A tyrosine projects from a helix of the target, the bacterial UPF0235 protein UR26_C0008G0009, in a site that also takes in a second helical stretch, a strand and adjoining loops. The binder is a 92-residue minibinder. All structures and binding outcomes here are computed predictions, and none is backed by experiment.

Target sequence: MAVIFEVKVVPSSGCNKWVMDKSGKLKCYLKSAPERGLANYELISLIAKALKLTKMDVEIVSGQTSRNKKVKVLADIKLSDILEKLGVKDIDLGRQGNILG

Starting binder sequence: MTEKEFLQKLIYENVEEVKKVAPDSGKIIEEVKEEELNQVELPFGVEYVMLLILRRLVKKGILTKEQGVYFMGLVKASVDANEEKIEKLRNQ

Predicted structure:
């Protein structure tokens, strides 16, 4: 089982964080400089760590040289669970009752 | 020696360890090295280049997933052991 989702990478941010913008675009802020090899490795490492998977289970399947990447997670896990484990601040209004109470 | 040249040597050394276990890996490794060395714009690409190599070998069935994880561990140890030298070369 595998899940594929898009991520926009924002390098050289001084912190690691995950944000969902108002258009529904998932962003990942990375500490690494913008060079593709560093940012790609950091991205894979963050996702693998958050999901308690190995780096072999996380692959960038498109956008290797682009800020807009598609990431494949080789696990039987829903995207909503991935976003929760990453700690994404979710402004998707389709999720009522869990956050706003 | 430049930081890039030193990091390429670390990649070479780690690749040679993989070849000892997987003698049929050579062509795939060379393809990835050529592709990724042209795309590694910073001297810090060792882990990512090796991850691409190891994942492709696992996808091709040449290595098991456990072997891929094992070799990634050795790659990280290699980079960590050379962190001070890498930093010095970066600052020259």

The binder meets the site with its third and fourth helices. Helix 3 runs from target L38, past the tyrosine, Y41, to the strand bearing target V58 and E59, where binder R55 hydrogen-bonds to the backbone. Helix 4 reaches target Y41, T54, M56 and D57. Each design makes one edit to the template, meaning the best design so far, and is compared with it.

The first design carries L51K in binder helix 3, where the leucine nestles among target Y41, I44, K55 and M56. The predicted verdict on binding is strongly unfavorable. No reliable bound arrangement emerges. Lysine probably brings a charge into a largely nonpolar patch, close to the like charge of target K55.

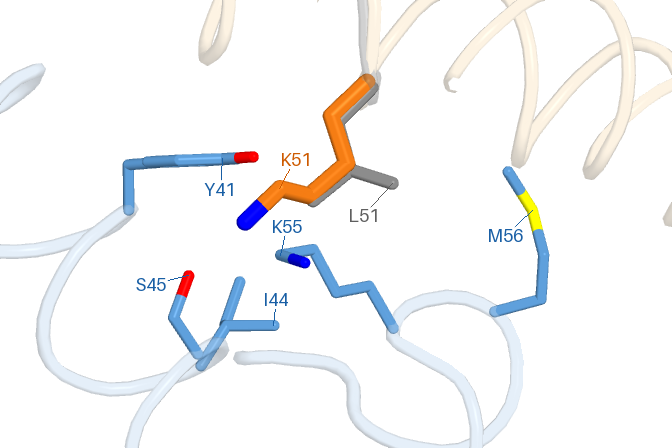
L51K overlaid on the template's pose near target Y41, I44, K55 and M56, with the old side chain gray, the new one orange and target residues blue. These views use one predicted model apiece and draw its polar contacts as dashes; the text counts only contacts that most of the models share.

V69A shortens a valine in binder helix 4 that rests against target T54. With the template as the baseline, the edit lowers predicted affinity. Alanine only grazes target T54 and M56, and binder M72 loses touch with target Y41. New contacts appear along helix 3, including hydrogen bonds from binder E47 to target Y41 and from binder R55 to the backbone of target M56. They apparently do not make up for the looser packing of helix 4.

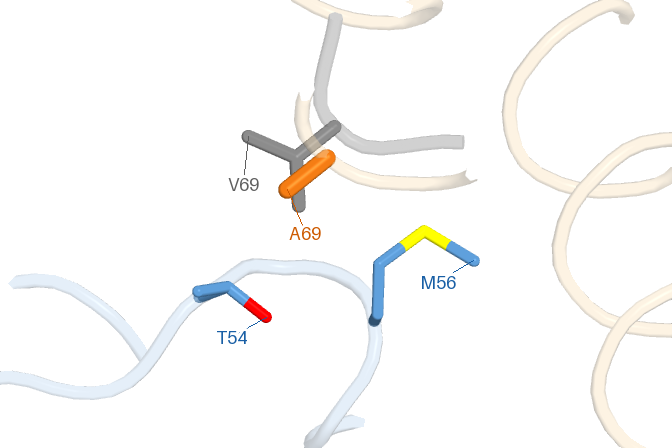
V69A beside target T54 and M56.

G68W replaces the neighboring binder glycine, which just brushes target M56. Modelled binding falls sharply. Tryptophan lies against target K55 and M56, and binder V58 also reaches M56, but the binder moves on the target. Binder L51 leaves target M56, binder V69 leaves target T54, and the salt bridge from binder K65 to target D57 breaks. The ring likely needs more room than the original fit allows.

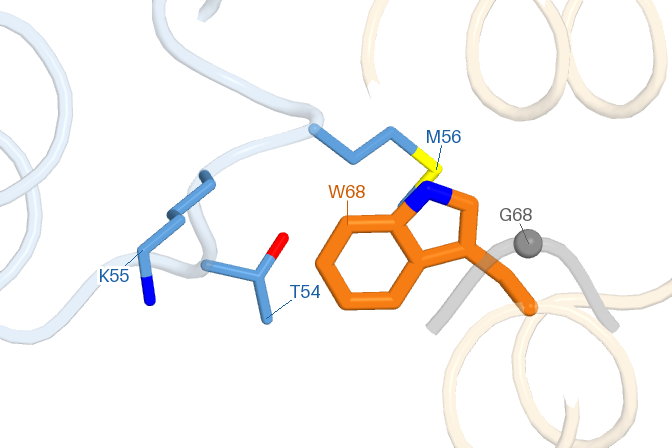
G68W with target T54, K55 and M56.

E47R reverses the charge of a glutamate in binder helix 3 that lies against target Y41. For this binder, the predicted association is heavily disfavored relative to the template. The model settles on no convincing complex. Arginine is longer than glutamate and cannot accept a hydrogen bond from the tyrosine hydroxyl, and either size or chemistry could be responsible.

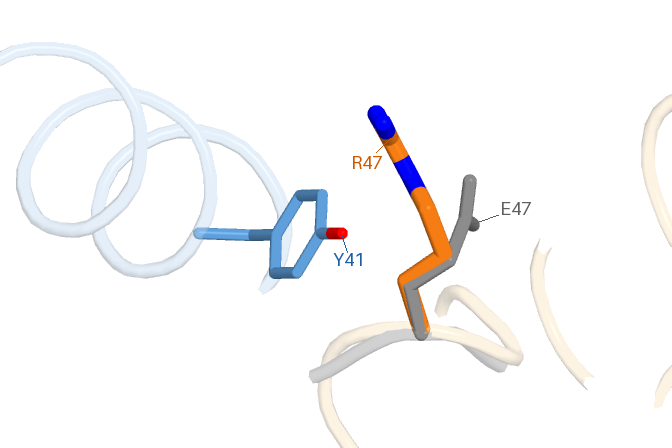
E47R overlaid on the template's pose beside target Y41.

L42Y alters a binder loop leucine that makes no consistent contact with the target. The binder bearing it is expected to engage about as tightly as the template does. The tyrosine reaches target L38, and binder F44 gains contact with target Y41. These additions at the rim seem to contribute little, and the edit is not kept.

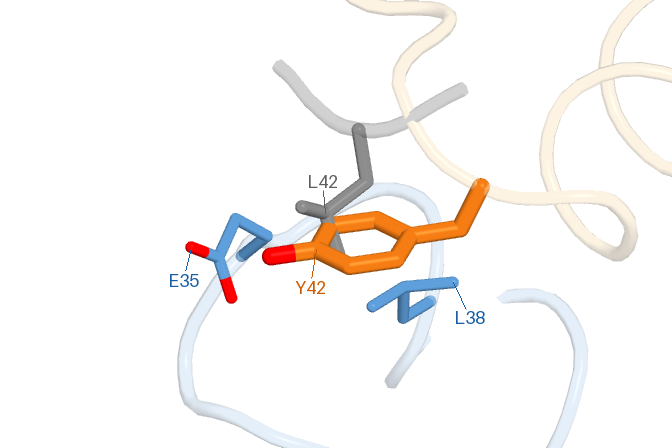
L42Y near target E35 and L38, with the earlier binder overlaid on the new pose.

E47D trims the binder glutamate beside target Y41 by one methylene group. The computed verdict is neutral, and the template is unchanged. Aspartate still contacts the tyrosine. Taken with the arginine result, this suggests that a compact acidic side chain suits the position, with some latitude in length.

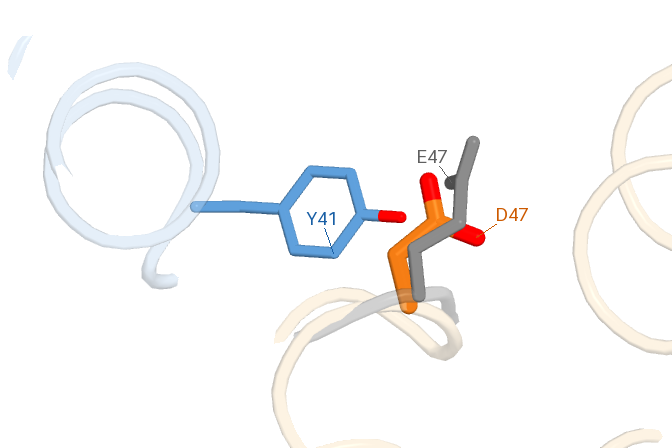
E47D beside target Y41.

F44E puts an acid in place of a phenylalanine in binder helix 3 that leans on target L38. Measured against the template's prediction, the edit raises affinity. Glutamate touches target L38 and Y41 only lightly, while binder E47 gains a hydrogen bond to Y41. Removing the ring may let the helix sit more comfortably against the tyrosine. The same bond appears in the poorer V69A design, however, so it is unlikely to be the whole explanation. F44E is carried forward into the template.

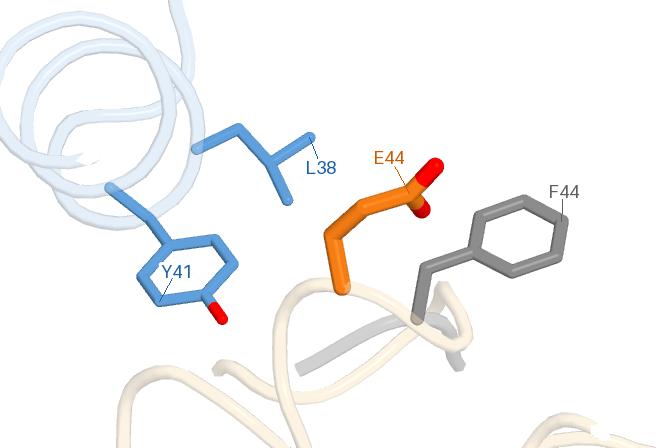
F44E near target L38 and Y41, with the earlier binder overlaid on the new pose.

L51K is next applied to the updated template, again replacing the binder leucine among target Y41, I44, K55 and M56. Predicted binding drops steeply. As before, no dependable complex is found, which supports the inference that this patch calls for a nonpolar side chain.

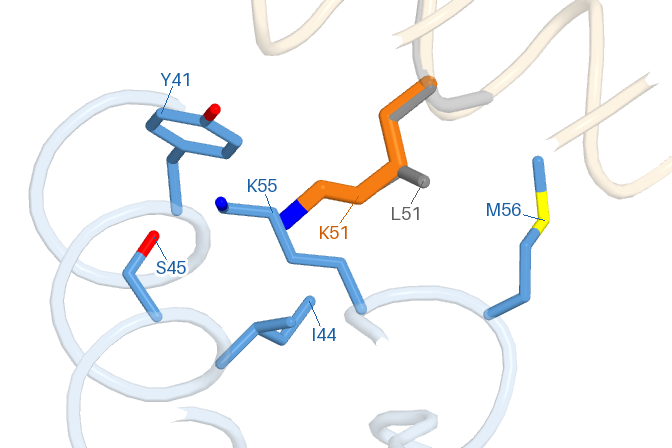
L51K overlaid on the updated template's pose near target Y41, I44, K55 and M56.

Y48I removes a tyrosine in binder helix 3 that lies across target G37, N40 and Y41 and hydrogen-bonds to N40. The computed association is disfavored relative to the template. Isoleucine touches target L38 and Y41 but gives up G37 and N40. Binder L51 also loses target I44, and target M56 exchanges binder L54 for binder V69. A short, branched side chain probably cannot cover the same surface as the ring, and it has no group to bond with the asparagine.

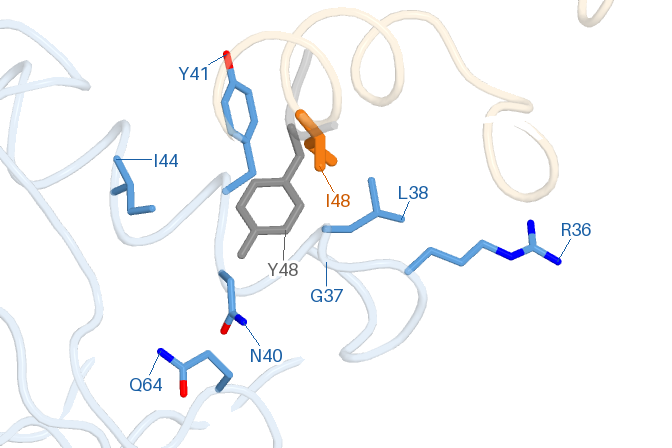
Y48I with target G37, L38, N40, Y41 and I44.

G68Q places glutamine at the binder glycine that skims target M56. This binder is predicted to engage far less tightly than the template. Its placement on the target is too uncertain to yield contacts. Since both a flexible polar side chain and a large aromatic one fare badly here, lack of space is the simplest reading.

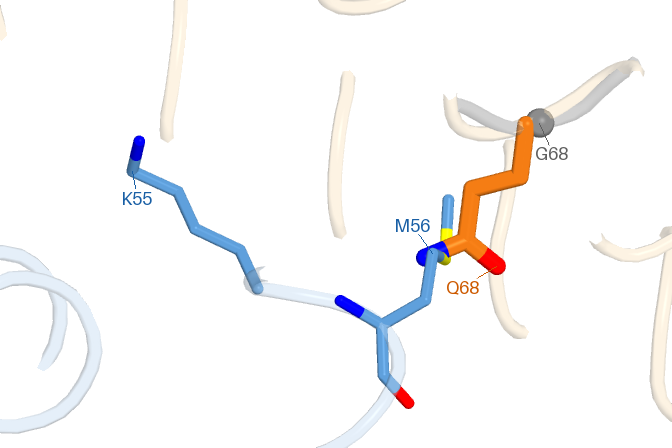
G68Q overlaid on the template's pose near target K55 and M56.

K59I replaces a lysine in binder helix 3 that forms a salt bridge with target E59. The predicted verdict is neutral, and the edit is not adopted. Isoleucine makes only glancing contact with the glutamate. The bridge therefore appears dispensable, perhaps because an ion pair at the edge of an interface competes with water and offers little net gain.

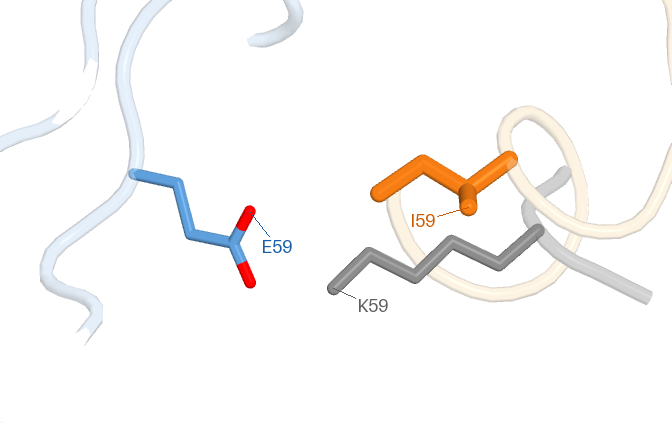
K59I beside target E59.

E36A changes a glutamate in binder helix 2 that has no regular contact with the target. Relative to the template, it lowers expected affinity. Alanine stays clear of the target as well, yet binder L42 loses target L38 and binder E47 loses its hydrogen bond to target Y41. Direct contacts do not explain this, although an indirect effect on the following loop and helix is possible.

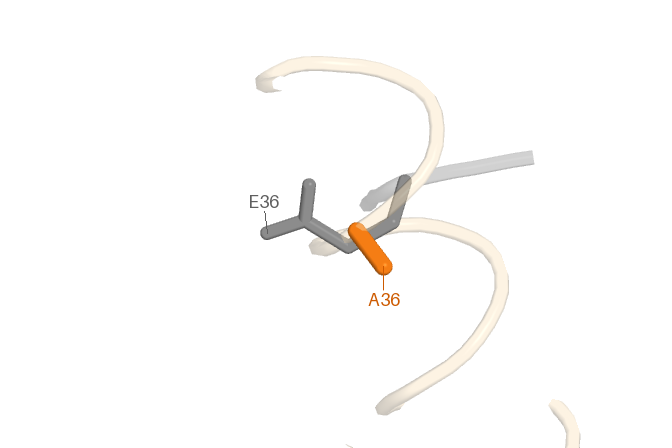
E36A with the earlier binder overlaid on the new pose and no target residue near enough to be drawn.

Y48Q substitutes an amide for the binder tyrosine that spans target G37, N40 and Y41. Modelled binding is far below that of the template. Glutamine retains contact only with target G37. Although it could in principle hydrogen-bond to target N40, it does not, suggesting that a polar group is of little use without the ring to position it and supply packing.

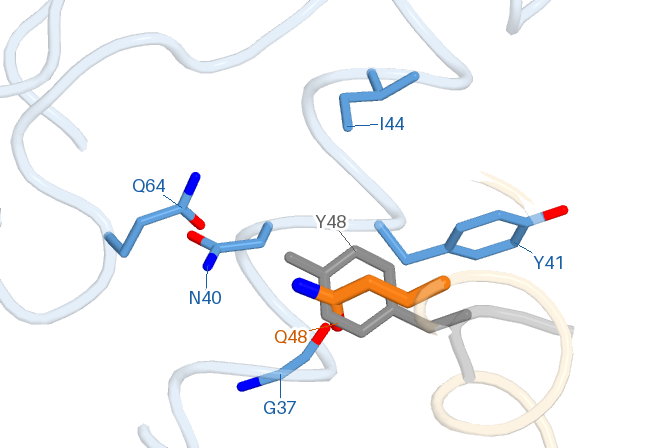
Y48Q with target G37, N40, Y41 and I44.

Y48M offers a flexible, nonpolar replacement for the same binder tyrosine and its contacts with target G37, N40 and Y41. The predicted association is less favorable than the template's. Methionine keeps only target Y41. Like isoleucine, it costs less than glutamine, plausibly because both preserve some nonpolar contact with the target's ring.

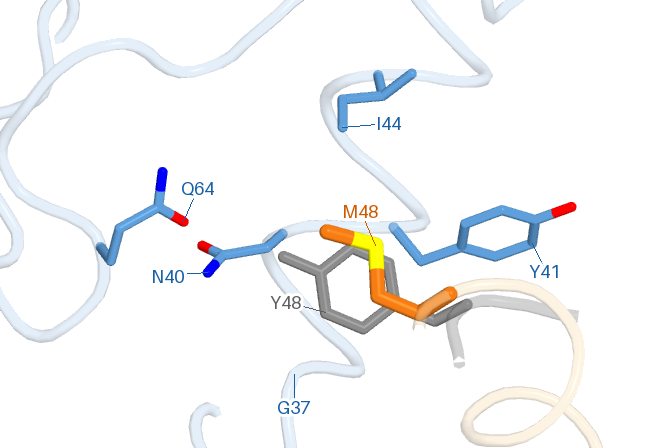
Y48M with target G37, N40, Y41 and I44.

G45L adds a side chain at a glycine in binder helix 3 that lightly touches target L38. The binder bearing it is predicted to engage more tightly than the template does. Leucine settles against target G37 and L38, while binder V69 takes over from binder L54 at target M56. The leucine likely fills free space with nonpolar surface, and it may also steady the helix, since it favors helical structure more than glycine does. G45L joins F44E in the template.

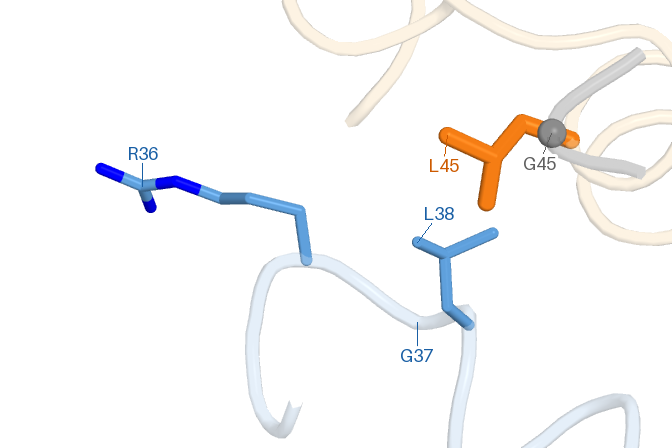
G45L with target R36, G37 and L38.

Y48N introduces a short amide in place of the binder tyrosine, which still covers target G37, N40 and Y41 and bonds to N40. The computed verdict is strongly unfavorable. No trustworthy complex results. Asparagine offers neither the reach nor the nonpolar surface of tyrosine, which probably explains why it fares as poorly as glutamine.

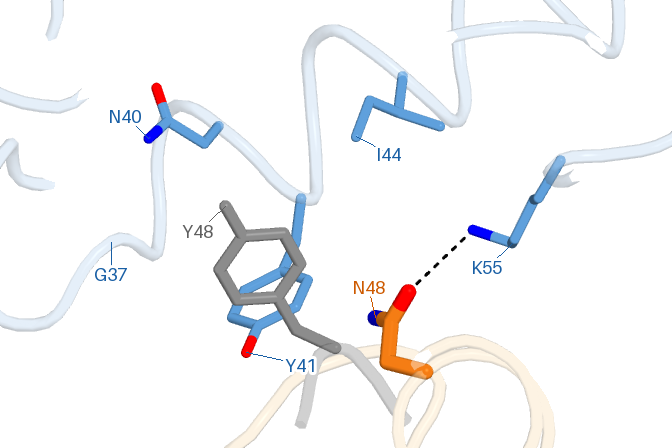
Y48N with target G37, N40, Y41 and I44.

E47W replaces the binder glutamate that now both rests against target Y41 and hydrogen-bonds to it. With the template as the baseline, predicted affinity falls greatly. The binder finds no well-defined position on the target. Tryptophan, like arginine, is bulky and lacks a carboxylate, whereas the tolerated aspartate is small and acidic. These variants cannot separate crowding from loss of the acid.

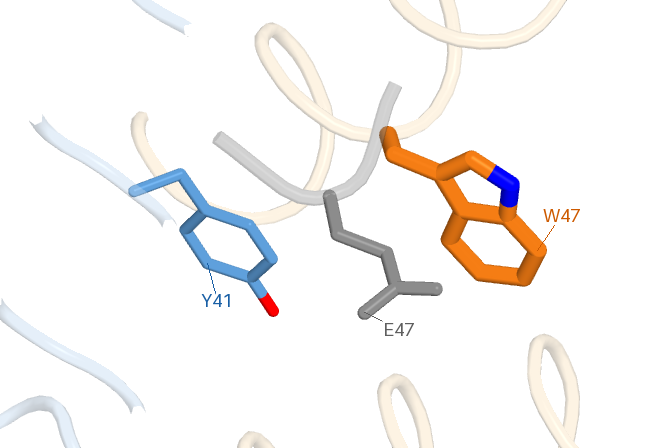
E47W overlaid on the template's pose beside target Y41.

The best design overall carries F44E and G45L. Its predicted binding is much better than that of the starting binder, and its interface is modelled with confidence.

Final binder sequence: MTEKEFLQKLIYENVEEVKKVAPDSGKIIEEVKEEELNQVELPELVEYVMLLILRRLVKKGILTKEQGVYFMGLVKASVDANEEKIEKLRNQ

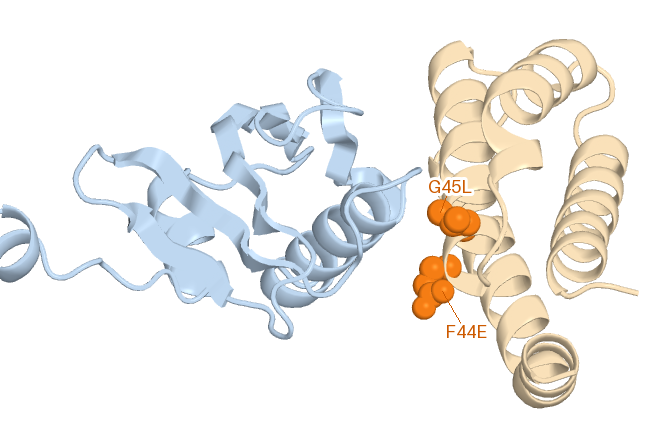
The whole final complex, with the target pale blue, the binder pale orange and the side chains that differ from the start shown as orange spheres.

Against this target, the predictions favor a binder that surrounds target Y41 with a compact acid at binder position 47, a tyrosine at 48 and a leucine at 51. The tyrosine combines broad packing with a hydrogen bond to target N40, and the leucine extends the nonpolar contact to target I44 and K55. Near target G37 and L38, leucine is preferred to glycine at binder position 45, and glutamate to phenylalanine at 44.

On the side of target T54 and M56, the predictions favor glycine at binder position 68, where space appears tight, and valine over alanine at 69. Binder R55 bonds to the backbone of target K55, M56 and V58, and binder K65 pairs with target D57, though neither is tested by an edit. The salt bridge from binder K59 seems optional, and a larger residue at binder position 42 brings no predicted gain. The changes to avoid are a positive charge at binder position 51, bulky non-acidic residues at 47, large side chains at 68 and loss of the tyrosine at 48, especially to an amide. Binder E36 is also best retained, even though it lies away from the target.